# Side-chain swaps in a minibinder for Holliday junction resolvase

The target is Holliday junction resolvase: MNGSIYERELANLLSGKASNIEKFSKKLPPDANRDLKSLLESPFYVTRAAGSLGADLIAVRHDVSLIIEVKSSQHDVIHFAESSGKRQEQADRLIEKCRLSGLFITYAYRLKNAPGDSWRLFSMPGDPLGRMKYVYNILPRADETKKGSYMLKWEKGLPLSKFIGYMNFKIE

The starting binder is: MEEDRISEDDLRFALKLFLREVRDADSQEEKKKILDKYISLLRDDGLSSSRARELYEALDDYIKSSQ

Co-folded model of the target and the binder:
């Protein structure tokens, strides 16, 4: 299942699985390669959510808590108004659930067959508390249509490797 | 007397992110926008006015010297 494959890919990367990181990073430019490989030393504790009621992944570390919804597409834009608005309804529910916990929902967008780092990260609108406020502010927001529906434009997201490099607490 | 409500660990976390964004920035104008953003975020998170002013001055000097 293609969606399940991408969830596993991201989970394996974030949890520091060496073979997955080496495979994903080998076509990256040197800076991105180094940044992503920091996960070998400072991985997240990752679990895949049971059922369909919550986000796809929960990734936590001593410093950062991420609630992650995974989207994959061969197209470089995802319109949340499509599919009878189910994507928008899901996003609205996840936004509210994360807000109640002082967090935000991360959308991880995998562009199929993209060169280099094929993952882009976004946050949906939120008002996180504490340290998560700073993580929220380095992530791009989804765009909104005039009718208030979200769009993810892949090229506007933060590359996964760059996000990981920003979260590398053990250098400097 | 104004008190900081931000934890020192959160301040340190924010400053590390600031430095990384500034390192990636392409111009002094972008670096100044990043500085303004972080000072605003820190003030919202409880950094006192006096500490914010001191921090702004130090980070602005850092940006200027990194050209």
């Amino acid at each position: 299942m293609n969606g399940s494959i991408y969830e596993r890919e991201l989970a394996n990367l974030l949890s520091g699985k060496a073979s997955n990181i080496e495979k994903f990073s080998k076509k990256l430019p040197p800076d991105a390669n180094r940044d992503l490989k920091s996960l070998l030393e400072s991985p997240f504790y990752v679990t895949r959510a049971a059922g369909s009621l919550g986000a796809d992944l929960i990734a936590v570390r001593h410093d950062v808590s991420l609630i992650i919804e995974v989207k994959s597409s061969q197209h470089d834009v995802i319109h949340f108004a499509e599919s009878s608005g189910k994507r928008q309804e899901q996003a609205d529910r996840l936004i509210e659930k994360c807000r109640l916990s002082g967090l935000f929902i991360t959308y991880a967008y995998r562009l199929k067959n993209a060169p280099g780092d094929s993952w882009r990260l976004f946050s949906m609108p939120g008002d996180p508390l504490g340290r998560m406020k700073y993580v929220y502010n380095i992530l791009p927001r989804a765009d909104e249509t005039k009718k208030g529906s979200y769009m993810l434009k892949w090229e506007k997201g933060l590359p996964l490797s760059k996000f990981i490099g920003y979260m590398n607490f053990k250098i400097e | 007397m104004e008190e900081d409500r931000i934890s020192e660990d959160d301040l340190r976390f924010a400053l590390k992110l600031f430095l990384r964004e500034v390192r990636d920035a392409d111009s002094q104008e972008e670096k100044k926008k990043i500085l303004d953003k972080y000072i605003s975020l820190l003030r919202d998170d409880g950094l006192s006015s006096s500490r914010a002013r001191e921090l702004y001055e130090a980070l602005d000097d850092y940006i200027k010297s990194s050209q």

All structures and binding outcomes here are computed predictions rather than measurements.

## I to V at position 6, F to W at position 13

Does this double mutant show enhanced predicted affinity over the starting binder? No, it is comparable, and neither swap is kept. Binder W13 retains most of F13's contacts, trading target F169 for D63 and M167, so a larger ring seems to fit. In a binder loop, V6 gives up only a glancing touch on target Y134.

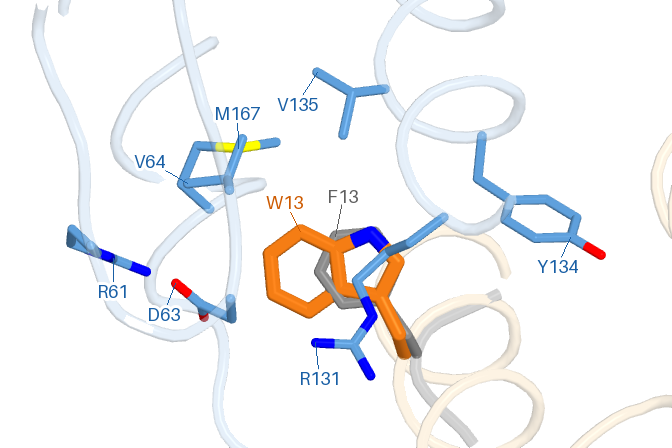
F to W at position 13 near target V64, R131 and Y134, with the old side chain gray, the new one orange and the target blue. Here and below, any dashes link polar atoms that lie close in one sampled model; some don't hold up in repeat predictions, and the text doesn't count them.

## A to V at position 14, D to I at position 45

Is the predicted effect of these swaps on affinity positive, negative or null? Strongly negative. In the parent sequence, A14 and D45 both rest against target Y134, and D45 hydrogen-bonds to it. Isoleucine cannot make that bond, but the mutant cannot be placed reliably on the target, so the cause is uncertain.

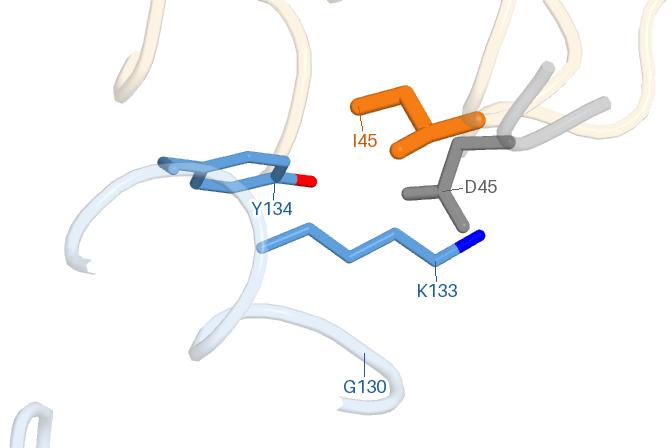
D to I at position 45, with target G130, K133 and Y134.

## F to I at position 13, L to H at position 17

Would the binder bind better or worse after these swaps? Much worse, by prediction. Binder F13 and L17 cover a hydrophobic patch that includes target V64, Y134, V135 and I138. Shrinking one and making the other more polar may spoil that fit, though no trustworthy bound structure emerges to show it.

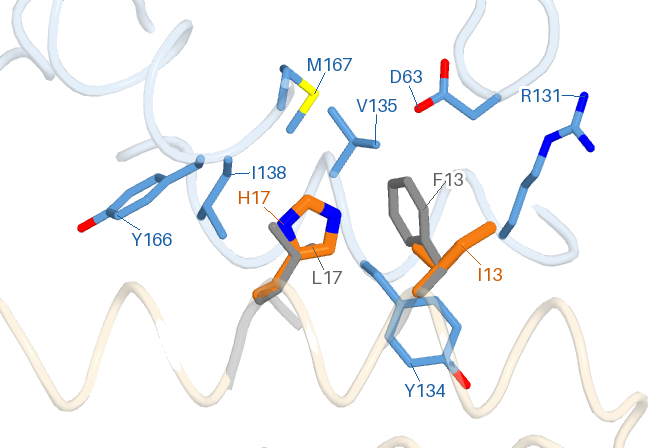
F to I at position 13 and L to H at position 17, with target Y134, V135 and I138.

## D to S at position 9

Is D to S at position 9 tolerated without loss of affinity? Yes, with predicted affinity about unchanged, so the parent sequence stays. Binder D9 only brushes target R131, whereas S9 hydrogen-bonds to it, apparently to little benefit.

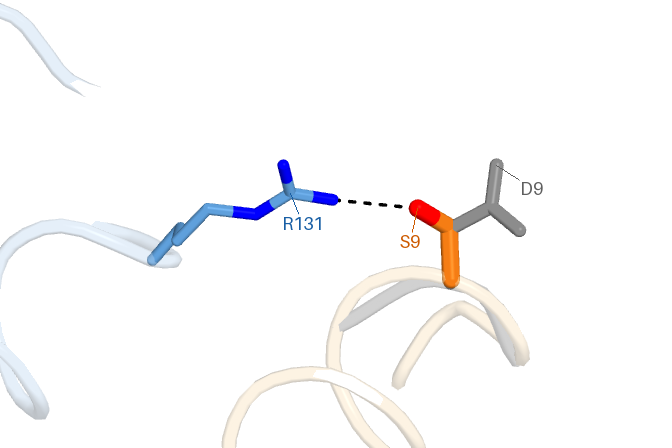
D to S at position 9, beside target R131.

## E to A at position 30

How would binding shift if the binder took on E to A at position 30? It is not expected to shift, and the swap is set aside. Neither side chain at this site on the binder's second helix makes lasting contact with the target.

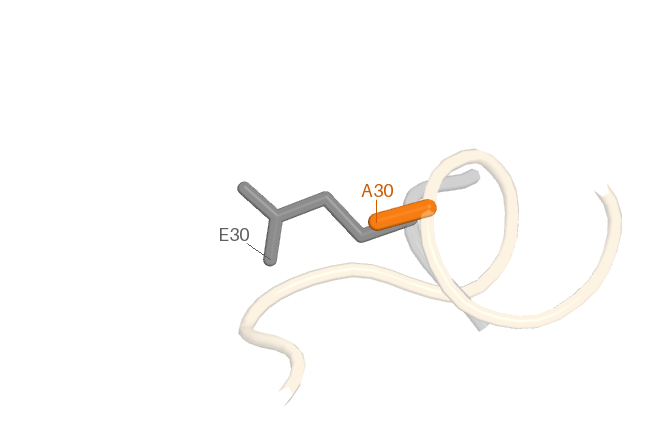
E to A at position 30, with no target residue near enough to draw.

## D to W at position 10

Does D to W at position 10 enhance predicted affinity over the parent sequence? No, it diminishes it. Binder D10, on the first helix, forms a salt bridge with target R131. W10 lies against target G130 and R131, but this packing probably cannot make up for the missing charge pair.

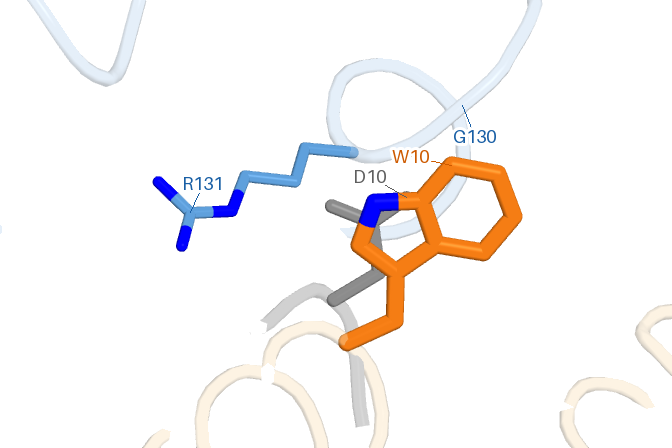
D to W at position 10, with target G130 and R131.

## A to V at position 14, D to M at position 24

Is this pair's effect on modelled affinity positive, negative or null? Negative, by a wide margin. Binder M24 still touches target K162 and Y166 but loses D24's salt bridge to the first and hydrogen bond to the second. Binder V14 stays against target Y134, while neighboring F13 loses that contact. Lost polar bonds, crowding by valine, or both could be responsible.

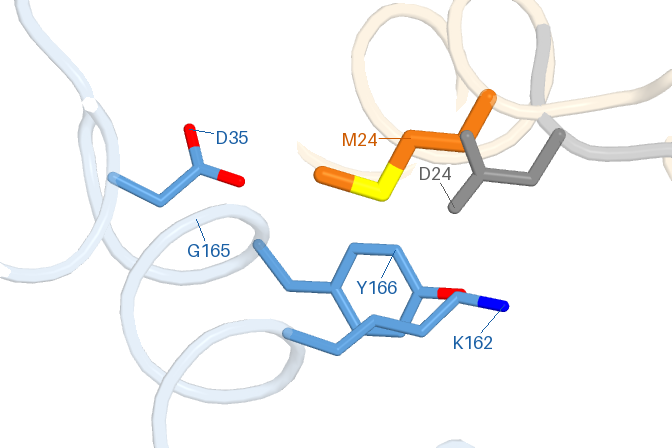
D to M at position 24, with target K162, G165 and Y166.

## D to S at position 9, R to Y at position 23

Would binding be better or worse after these two swaps? Better, by prediction, and this mutant becomes the parent sequence. Binder S9 again hydrogen-bonds to target R131. Binder R23 only grazes target E172, and Y23 finds no stable partner. Elsewhere, binder K16 gains a salt bridge to target D63 and a hydrogen bond to the M167 backbone, while binder R20 loses hydrogen bonds to the target backbone.

Since S9 alone is neutral, Y23 probably matters, by itself or together with S9, although its own contacts do not explain the gain.

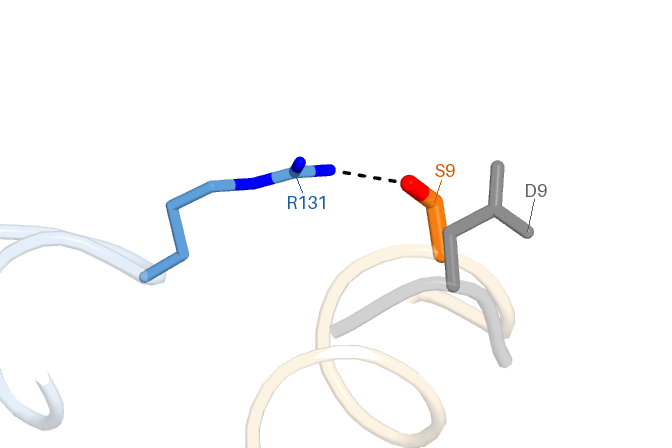
D to S at position 9, with target R131.

## L to R at position 17

Is L to R at position 17 tolerated without loss of affinity? No, predicted affinity falls sharply. Binder L17 nestles against target Y134 and Y166. R17 instead touches target I138 and hydrogen-bonds to the Y166 backbone, while binder K16 loses its new bonds. Placing a charge in this hydrophobic patch is probably costly.

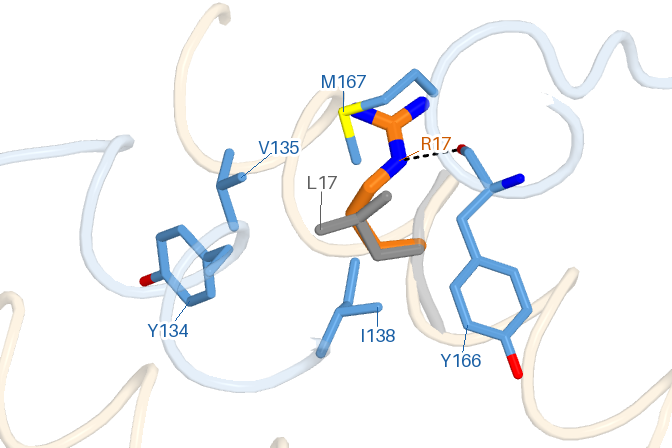
L to R at position 17, among target Y134, I138 and Y166.

## D to Y at position 10

How would binding shift with D to Y at position 10? It is predicted to weaken greatly. Like tryptophan, binder Y10 leans on target G130 and R131 but forfeits the salt bridge, which suggests that this site needs negative charge more than aromatic surface.

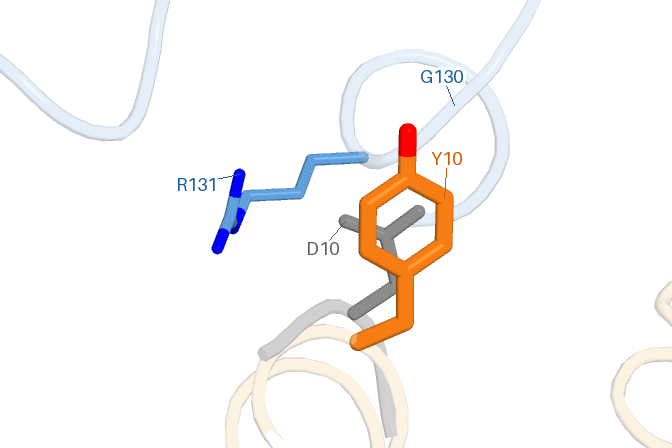
D to Y at position 10, with target G130 and R131.

## L to K at position 19, R to Y at position 20

Does this mutant show enhanced predicted affinity over the parent sequence? No, it is comparable, and the pair is not adopted. Binder Y20 replaces R20's salt bridge to target D35 with a hydrogen bond and packing, and binder Y23 now reaches target R34 and F169. Binder K19 keeps L19's contact with target F169 but lets go of I171.

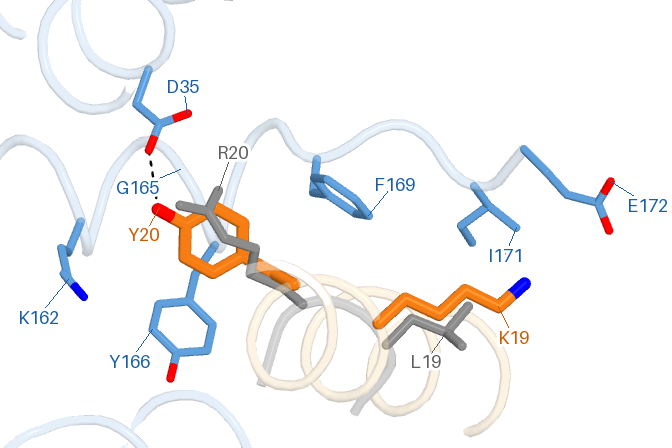
L to K at position 19 and R to Y at position 20, with target D35, F169 and I171.

## R to Y at position 20

Is the predicted effect of R to Y at position 20 alone positive, negative or null? Positive, and the swap joins the parent sequence. Binder Y20 keeps arginine's packing against target G165, Y166 and F169, adds D35 and K162, and hydrogen-bonds to D35 in place of the salt bridge. Binder E21 and Y23 gain hydrogen bonds to target Y166 and R34, respectively.

A rigid ring with a polar tip seems to suit this mixed surface. The comparison also suggests that K19 cancels the benefit in the previous mutant.

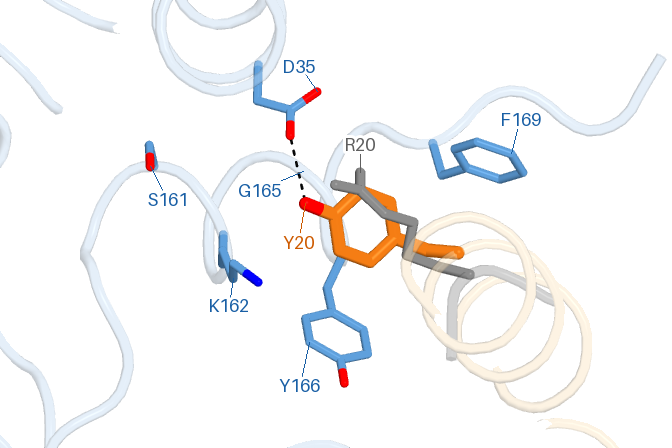
R to Y at position 20, with target D35, K162, Y166 and F169.

## E to V at position 3, L to K at position 19

Are these swaps tolerated without loss of affinity? No, predicted affinity drops. Binder position 3 sits in a loop and makes no persistent target contact with either side chain. Binder K19 again loses target I171, as does binder R12. That makes lysine the likelier cause, though this mutant does not isolate it.

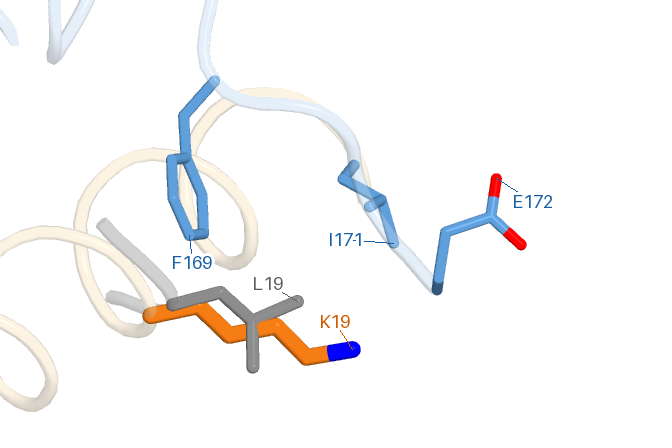
L to K at position 19, with target F169, I171 and E172.

## L to V at position 15

How would binding shift if the binder took on L to V at position 15? It is expected to stay about level, and the parent sequence stands. Binder L15 only skims target I171, so valine has little to lose. Binder R12 also leaves I171, suggesting that its contact is dispensable.

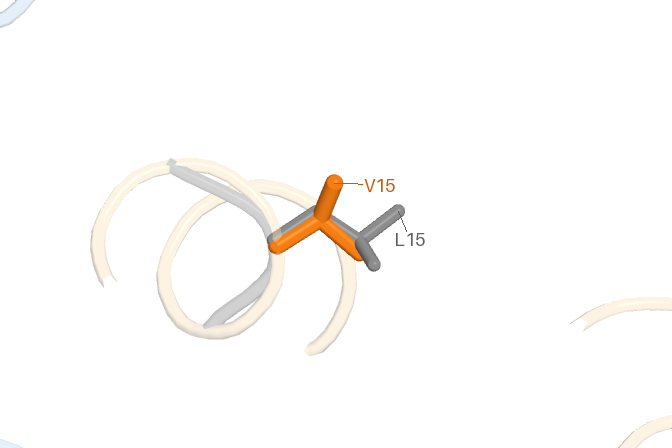
L to V at position 15, with no target residue within drawing range.

## L to F at position 17, L to K at position 19

Does this pair enhance predicted affinity over the parent sequence? No, it is comparable, and neither swap is kept. Binder F17 holds leucine's contacts with target Y134 and Y166 and adds V135, I138 and M167, while binder K19 once more loses target I171. The wider hydrophobic contact may offset a cost from lysine.

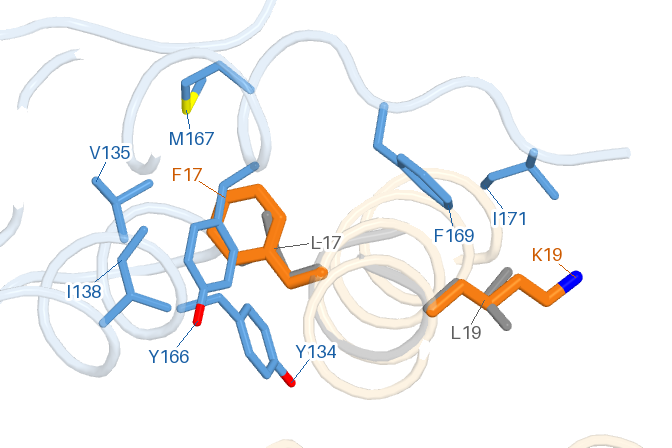
L to F at position 17 and L to K at position 19, with target Y134, Y166 and I171.

## L to F at position 17, D to R at position 24

Is the effect of these swaps on computed affinity positive, negative or null? Essentially null, so the parent sequence is unchanged. Binder F17 makes the same broad contacts, and R24 trades D24's salt bridge to target K162 for one to target D35. Both swaps may be neutral, or a gain may balance a loss.

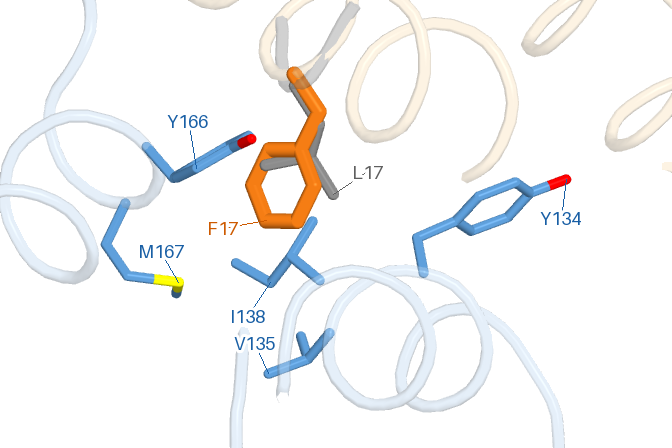
L to F at position 17, among target Y134, V135, I138, Y166 and M167.

## D to Q at position 10, D to N at position 45

Would the binder bind better or worse with these two amides? Far worse, according to the prediction. In the parent sequence, D10 and D45 form salt bridges with target R131 and K133, respectively. Neutral amides cannot supply those charge pairs, a plausible cause, but the mutant has no dependable bound structure and the swaps cannot be judged separately.

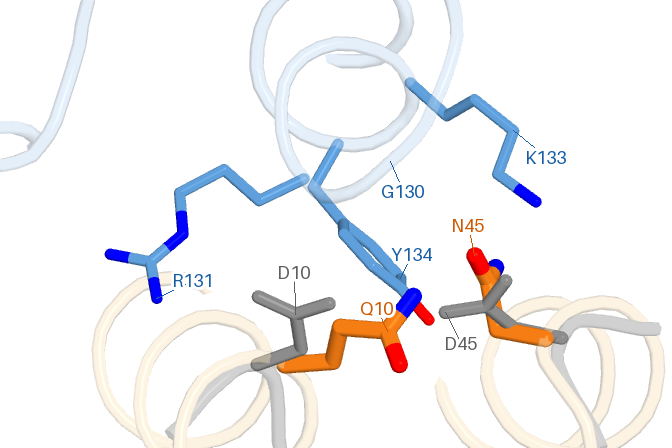
D to Q at position 10 and D to N at position 45, overlaid on the parent sequence's pose near target R131, K133 and Y134.

## K to V at position 16, D to T at position 24

Is this pair tolerated without loss of affinity? No, modelled affinity declines. Binder V16 still touches target F169 and I171 but lacks K16's salt bridge to D63 and hydrogen bond to the M167 backbone. Binder T24 hardly reaches target K162, so D24's salt bridge disappears too. Either loss could contribute.

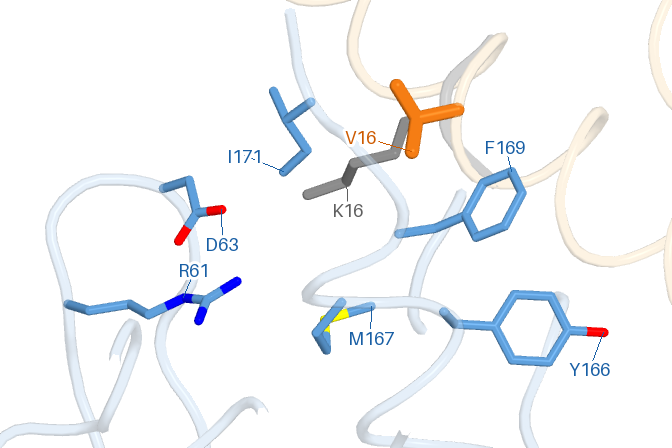
K to V at position 16, with target D63, M167, F169 and I171.

## The resulting design and what the predictions favor

The best design carries D to S at position 9, R to Y at position 20 and R to Y at position 23, and is predicted to bind far better than the starting binder.

Its sequence is: MEEDRISESDLRFALKLFLYEVYDADSQEEKKKILDKYISLLRDDGLSSSRARELYEALDDYIKSSQ

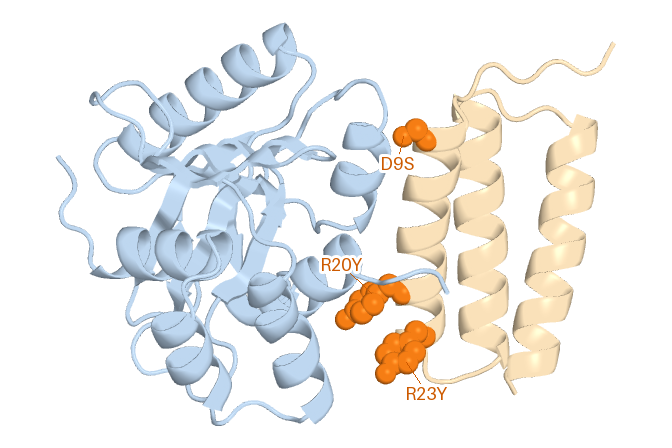
The whole final complex, with the target pale blue, the binder pale orange and side chains that differ from the start as orange spheres.

The predictions favor a hydrophobic center on the binder's first helix, with positions 13 and 17 covering target V64, Y134, V135 and Y166. F or W appears to fit at 13, and L or F at 17, although the alternatives are seen only alongside other swaps. Binder L19 extends this surface to target F169 and I171. Tyrosine at binder position 20, which packs broadly and hydrogen-bonds to target D35, is the clearest single gain, and binder Y23 beside it reaches target R34.

Around that center, the predictions favor complementary charges: binder D10, D24 and D45 facing target R131, K162 and K133, respectively, and binder K16 facing target D63. They disfavor aromatic residues at binder position 10, arginine at 17 and probably lysine at 19. On the weaker evidence of paired swaps, they also argue against isoleucine at 13, valine at 14, histidine at 17, and uncharged side chains at 16, 24 and 45.